# A minibinder against a Mycobacteriales tautomerase family protein

The binder covers a surface of helices and loops on its target, a tautomerase family protein from Mycobacteriales. Exposed proline and aromatic side chains lie there among charged residues. Every structure and binding effect described here is computed, not measured.

Target sequence: MPTYECYNHRGQVDAAAKAQLAAGIARIHHEVTGAPIALIQCVFHTLDPDDHFIGGQSAPAHGVWVYGHIRSKRTGDRNKRIAAGITDLLTRALHIPSSAVWVYLNELFHGDMVEFGRALPEPGAERSWFENLPPEVHDCLVVPDHNTGSGDPGPGTTGG

Starting binder, 81 residues: RFRIRSRRIERRLNRVMARLLLAMKEQGLSYEEAERIFVRVVRSLVPGATEREGKYVFLSIYLLFPGFDDEDLEDFLRRYR

Here is the predicted structure of the unmutated complex.
């Protein structure tokens, strides 16, 4: 289960663009790895002009850095496909050149990762790990469609 | 938590999942659409199943098959053809 951090400049990425980028990053990771979209986290960080430097000089205010934290796998070219996909997404969505994009992928051993208060499982044990999560976590992961897009009141009646 | 107790229903759900995974890989079906389709099937086959329970079963079965590289998908399809 990955977490992606996006560092962008103030005014560069509004709420609609954040939603678009978060969905696009999740889709790219899902398409490359098969990870379920429900388990892909994305977090945004806003930089002010005095927060970004390259070579000790103030950087142009259009640079974007995506830092992905992913579970280590044995497949050799997955990270290259994810990084290329995220680069293409950012250039198209933000109308910036690829020279303004940084994508770093950090591989972590699953035993060093905690999500929802539980250590991540060994590869192949994901179903058992998910089924043993607390019911309140399941409620966050399996939200009824009418709760997220329709505005109807019914979703709270099925909570765990 | 919610449990599927019929072997016949379980086999049908696994075959539905295999077809949805293939459609996601080959035809661009979205994860969200695949989930919605699967939830409808669960609710039609299991009296009283809620939308939440259908989504739980979707994710639980999906996690049997955590990768989408050709080798992992081929192995899943081979088991459920």
């Amino acid at each position: 289960m990955p977490t992606y951090e996006c560092y962008n400049h103030r005014g560069q990425v509004d709420a609609a663009a954040k939603a678009q980028l978060a969905a696009g990053i999740a889709r790219i990771h899902h398409e490359v790895t098969g990870a379920p979209i429900a388990l892909i986290q994305c977090v945004f960080h806003t930089l002010d002009p005095d927060d970004h430097f390259i070579g000790g000089q103030s950087a142009p205010a259009h640079g974007v850095w995506v830092y992905g934290h992913i579970r280590s796998k044995r497949t050799g070219d997955r990270n290259k496909r994810i990084a290329a996909g995220i680069t293409d997404l950012l250039t198209r969505a933000l109308h910036i050149p690829s020279s303004a994009v940084w994508v770093y992928l950090n591989e972590l051993f699953h035993g060093d990762m905690v999500e929802f208060g539980r250590a991540l499982p060994e590869p192949g044990a994901e179903r058992s790990w998910f089924e043993n999560l607390p019911p309140e976590v399941h409620d966050c992961l399996v939200v009824p469609d009418h709760n997220t897009g329709s505005g109807d009141p019914g979703p709270g009646t099925t909570g765990g | 938590r919610f449990r599927i107790r019929s072997r016949r229903i379980e086999r049908r759900l696994n075959r539905v999942m295999a077809r949805l995974l293939l459609a996601m890989k080959e035809q661009g079906l979205s994860y969200e659409e695949a989930e919605r389709i699967f939830v409808r099937v669960v609710r039609s086959l299991v009296p009283g199943a809620t939308e939440r329970e259908g989504k739980y079963v979707f994710l639980s079965i999906y996690l049997l098959f955590p990768g989408f590289d050709d080798e992992d998908l081929e192995d899943f399809l081979r088991r459920y053809r």

The binder's third helix runs across target P36, R127 and F130 and reaches the V142–D145 loop, while its second helix meets target H30 and I37. Each round is compared with the current lead, which stays in place unless a replacement is stated.

## The binder's fourth helix and the R127 edge

The first round, D70->A, is predicted to be very harmful. Binder D70 has no stable contact with the target, yet without it the binder cannot be placed reliably. Contacts do not explain this; the aspartate may support the binder's own fold.

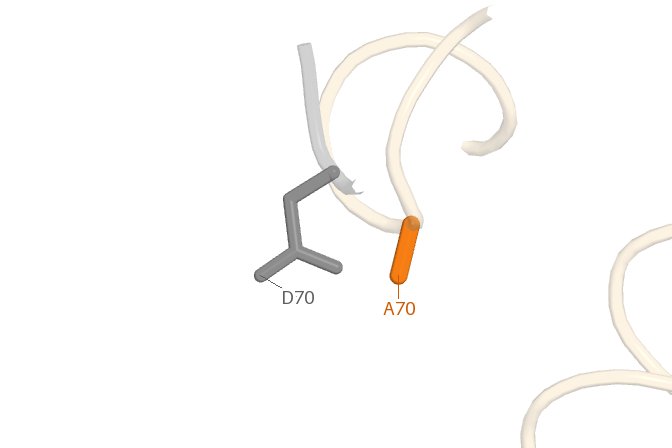
D70->A laid onto the earlier pose, with no target residue near enough to draw; close-ups show old side chains in gray, new ones in orange and target residues in blue. Each close-up shows one of several predicted models, with close polar atoms joined by dashes; the discussion ignores those that don't recur across predictions.

L64->I is also predicted to be severely harmful. Binder L64 rests against target R127, whereas the isoleucine variant finds no convincing binding position. Isoleucine branches close to the backbone, which may suit this part of the third helix poorly.

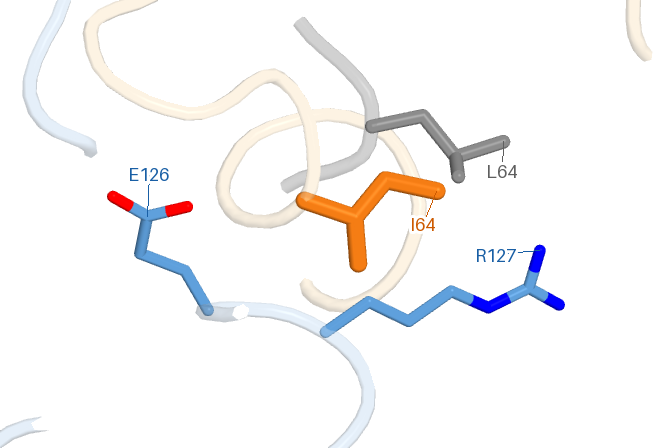
L64->I laid onto the earlier pose, beside target E126 and R127.

## The target's H30 helix and central aromatic patch

M24->R is predicted to be helpful and becomes the current lead. In the binder's first helix, methionine only grazes target H30, while arginine lies against it and forms a hydrogen bond. Binder E32 also gains a salt bridge to target R27. These additions apparently outweigh the loss of binder R52's salt bridge to target D139 and binder F68's packing on H30.

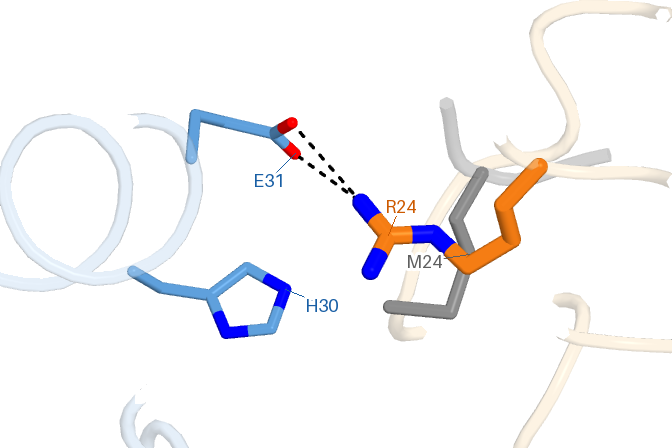
M24->R with target H30 and E31.

The prediction for Y56->W is strongly harmful. Tyrosine in the third helix sits against target F130 and H138. Tryptophan keeps both, reaches target E131 and hydrogen-bonds to H138, so lost contacts cannot account for the result. The larger ring may fit with some strain.

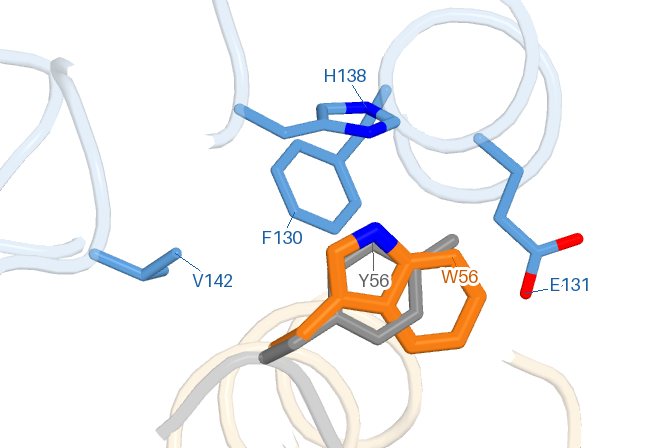
Y56->W among target F130, E131, H138 and V142.

## The G34–P36 loop and flanking polar contacts

Y62->S is predicted to be harmful. This third-helix tyrosine covers target G34 and P36 and hydrogen-bonds to the G34 backbone; serine loses the bond and hardly reaches either residue. Binder Y31 also leaves P36, and binder K55 loses its salt bridge to target D145. The ring probably helps seat the wider interface.

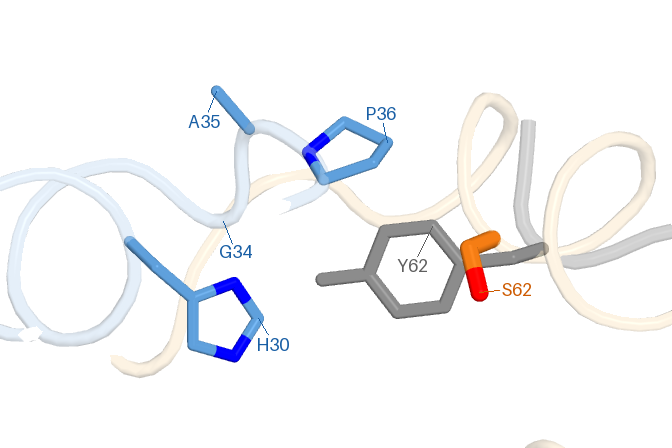
Y62->S beside target H30 and G34–P36.

A large harmful effect is predicted for E10->N. In the current lead, this first-helix glutamate forms a salt bridge with target R127, whereas the shorter, uncharged asparagine holds no lasting contact. Binder R52 also loses its hydrogen bonds to the backbone of target D139 and V142. The charge pair likely helps hold the binder in register.

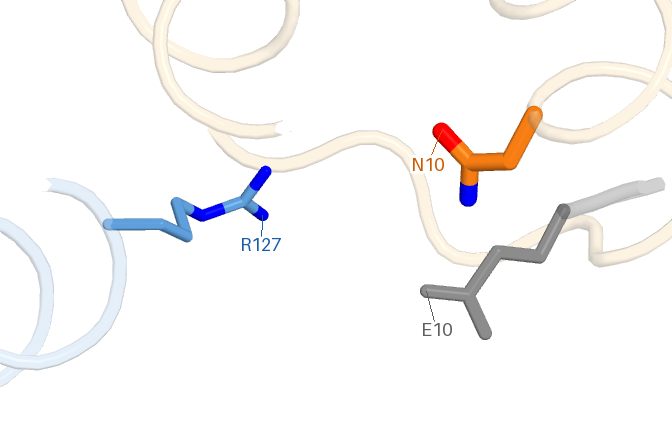
E10->N near target R127.

Y62->W is predicted to be harmful. Tryptophan retains the hydrogen bond to target G34 and the packing on P36, but lies against target H30 in place of G34. Since both serine and tryptophan fall short, the site seems to suit tyrosine's particular size and shape.

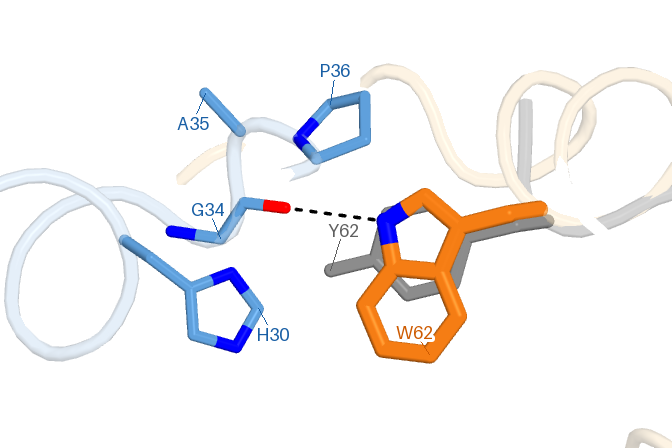
Y62->W with target H30 and G34–P36.

## Along the third helix and the loop beyond it

Together, K55->L/Y56->H are predicted to be very harmful. Binder K55 lies along target V142–P144, hydrogen-bonds to the V143 backbone and pairs with D145, while binder Y56 covers target F130 and H138. The variant has no dependable bound arrangement. Leucine cannot make lysine's polar bonds and histidine offers a smaller ring, but their effects cannot be separated.

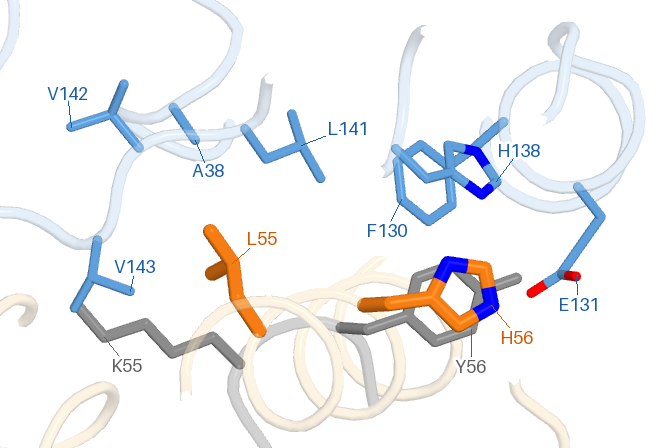
K55->L/Y56->H near target F130, H138, V142 and V143.

P66->F is predicted to be helpful, and this variant takes over as the current lead. Proline, in the loop after the third helix, makes no persistent contact; phenylalanine settles against target G34, A35 and E126. The binder shifts, and its F68 leaves G34. Glycine and alanine leave the target's backbone exposed, plausibly offering a good resting place for a flat ring.

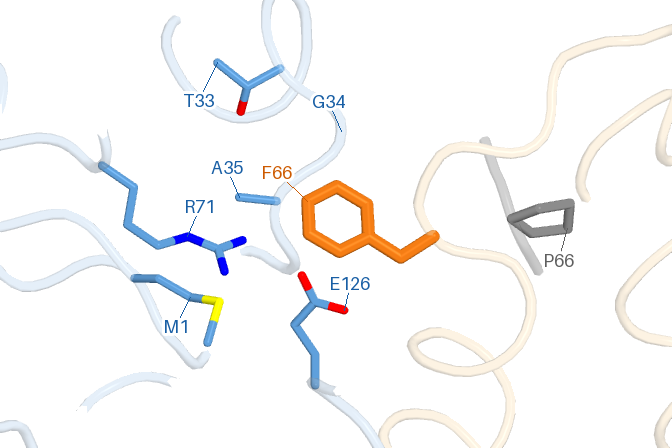
P66->F with the old binder laid onto the new pose, near target G34, A35 and E126.

I61->H comes out as strongly harmful in the prediction. This third-helix isoleucine only brushes target R127, and histidine forms a hydrogen bond with it. However, the binder moves and its F66 loses target A35 and E126. The new bond and added packing elsewhere seem not to repay that displacement.

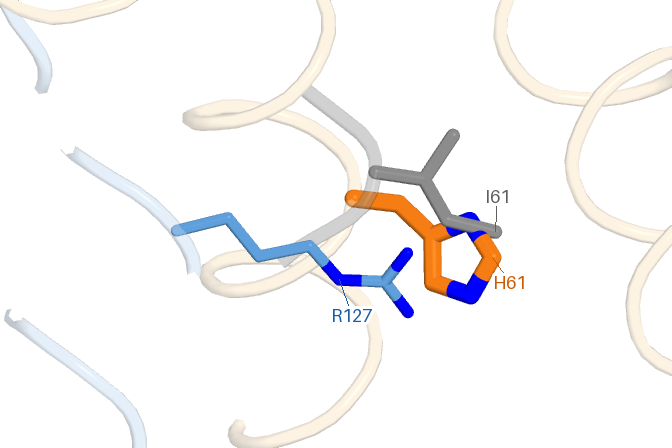
I61->H next to target R127.

The pair R43->F/L63->D is predicted to be severely harmful. Binder R43, in the second helix, has no stable target contact, but binder L63 nestles among target P36, E126, R127 and F130. The variant cannot be positioned with confidence. Burying a negative charge beside E126 is a plausible cause, although R43->F may contribute.

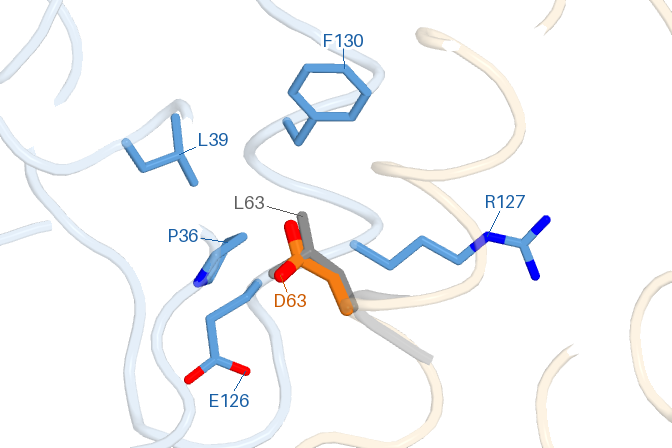
L63->D laid onto the earlier pose, among target P36, L39, E126, R127 and F130.

## Around P36 and the V142–D145 loop

Y31->E/Y62->R is predicted to do great harm. Glutamate in the second helix keeps tyrosine's contacts with target H30 and I37 and adds a hydrogen bond to H30, but loses P36. Arginine at binder position 62 retains P36 and the G34 hydrogen bond, though not the packing on G34. The binder shifts, perhaps because flexible, charged chains enclose the proline less well than aromatic rings do.

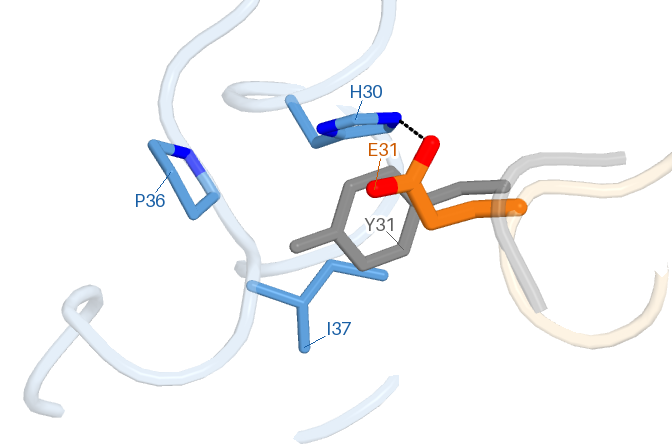
Y31->E with target H30, P36 and I37.

For Y31->H/R52->M, the predicted effect is again very harmful. Histidine keeps target H30 and I37 but misses P36. Methionine in the third helix still touches target P144, but cannot replace arginine's hydrogen bonds to the D139 and V142 backbone. The binder moves, and its S60 loses a backbone hydrogen bond to target R127. Either swap could be responsible.

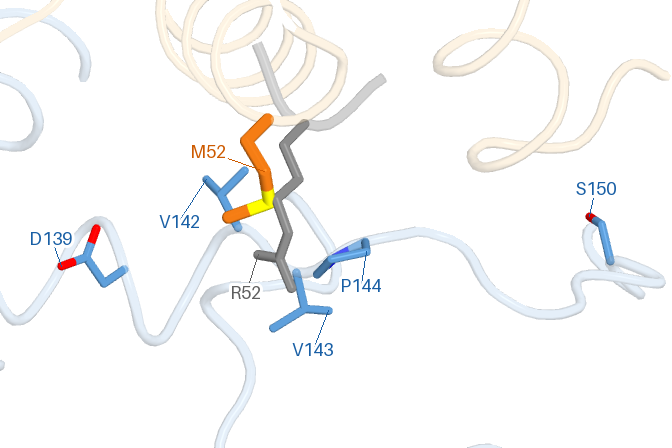
R52->M beside target D139 and V142–P144.

E51->D/L64->F is predicted to be harmless, with no clear gain, and is not kept. Binder E51 touches target P144 and hydrogen-bonds to H146, but sits near the like-charged D145; the shorter aspartate withdraws from them all. Phenylalanine, like leucine, only skims target R127. Binder K55 loses its salt bridge to D145, and binder R52 its hydrogen bond to target V142. Reduced repulsion may offset these losses.

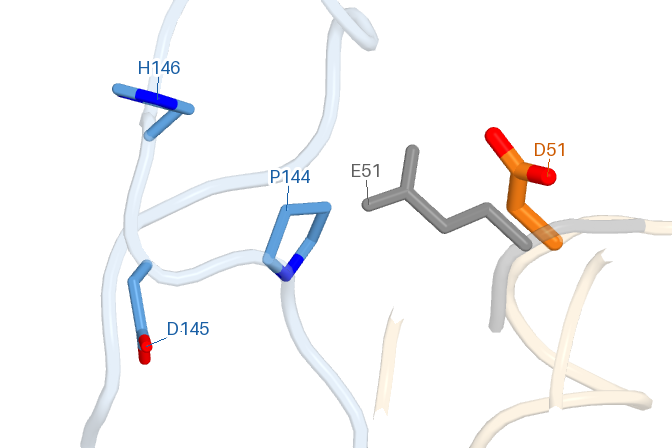
E51->D near target P144, D145 and H146.

## The rim from R127 to G34

L64->M is predicted to be neutral and is not carried forward. Both side chains make only glancing contact with target R127, suggesting that position 64 contributes little in this pose. Binder R1 loses a hydrogen bond to the backbone of target E131 without evident cost.

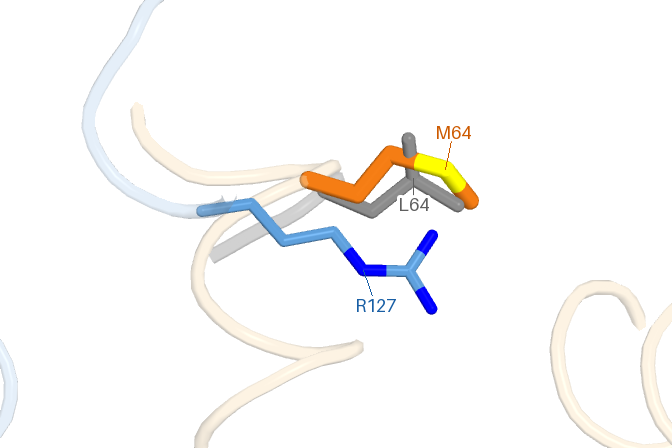
L64->M beside target R127.

The combination L64->A/Y80->N is predicted to be helpful and becomes the current lead. Alanine still just grazes target R127, and neither residue at binder position 80, in the terminal loop, engages the target. Binder S60 gains packing on target E131. A small, helix-favoring alanine may let the helix settle, but neither swap is tested alone.

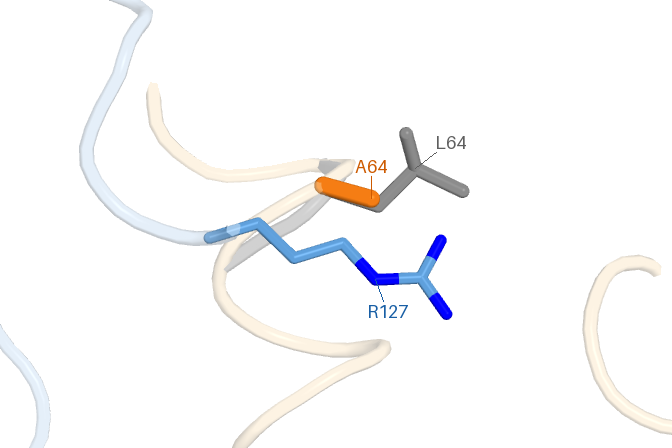
L64->A beside target R127.

F66->P is predicted to be harmful. Restoring proline removes the ring's contacts with target G34, A35 and E126. Binder Y62 and F68 regain packing on G34, and binder A64 moves against target R127, evidently without making up the loss. The reversal supports a direct contribution from phenylalanine.

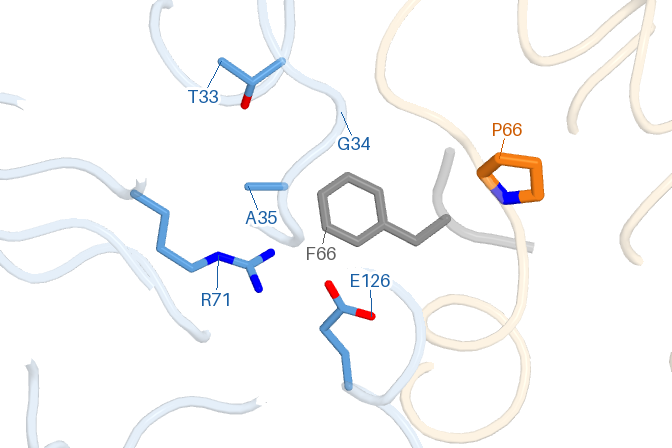
F66->P near target G34, A35 and E126.

## The resulting complex

The best design overall carries M24->R/L64->A/P66->F/Y80->N. It is predicted to be far better than the starting binder, with a confidently modelled interface.

Final binder: RFRIRSRRIERRLNRVMARLLLARKEQGLSYEEAERIFVRVVRSLVPGATEREGKYVFLSIYLAFFGFDDEDLEDFLRRNR

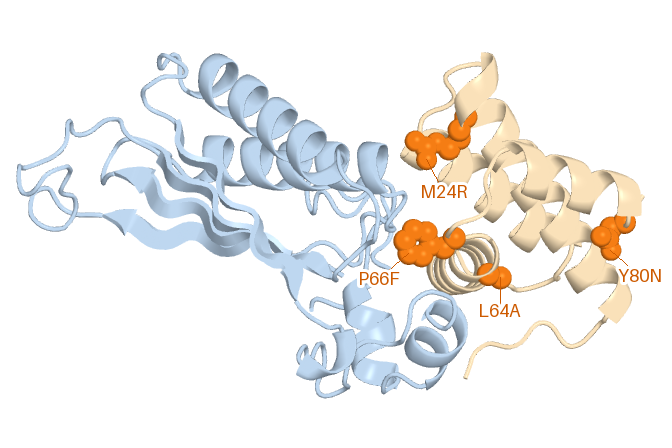
The whole final complex, with the target in pale blue, the binder in pale orange and side chains that differ from the start as orange spheres.

## What this surface wants from a binder

The predictions favor a nonpolar and aromatic center. Binder L59 and L63 span target P36 and F130, with tyrosines at binder positions 31 and 62 around P36 and at 56 against F130 and H138. Phenylalanine at binder position 66 extends this cover over target G34, A35 and E126.

At the edges, the predictions favor long polar side chains: binder E10 for target R127, binder R24 for target H30 and E31, and binder R52 and K55 for the backbone of the target's D139–V143 stretch. Binder S60 adds hydrogen bonds to target R127 and E131. Support for binder Y31, R52, K55 and L63 comes only from paired swaps, and L59 and S60 are untested.

The predictions argue against tryptophan at binder position 56 or 62, serine at 62, asparagine at 10, histidine at 61, proline at 66 and probably a charge at 63. Position 64 accepts several nonpolar side chains, although isoleucine fares badly in the starting binder. They also favor keeping binder D70, even though it has no stable contact with the target.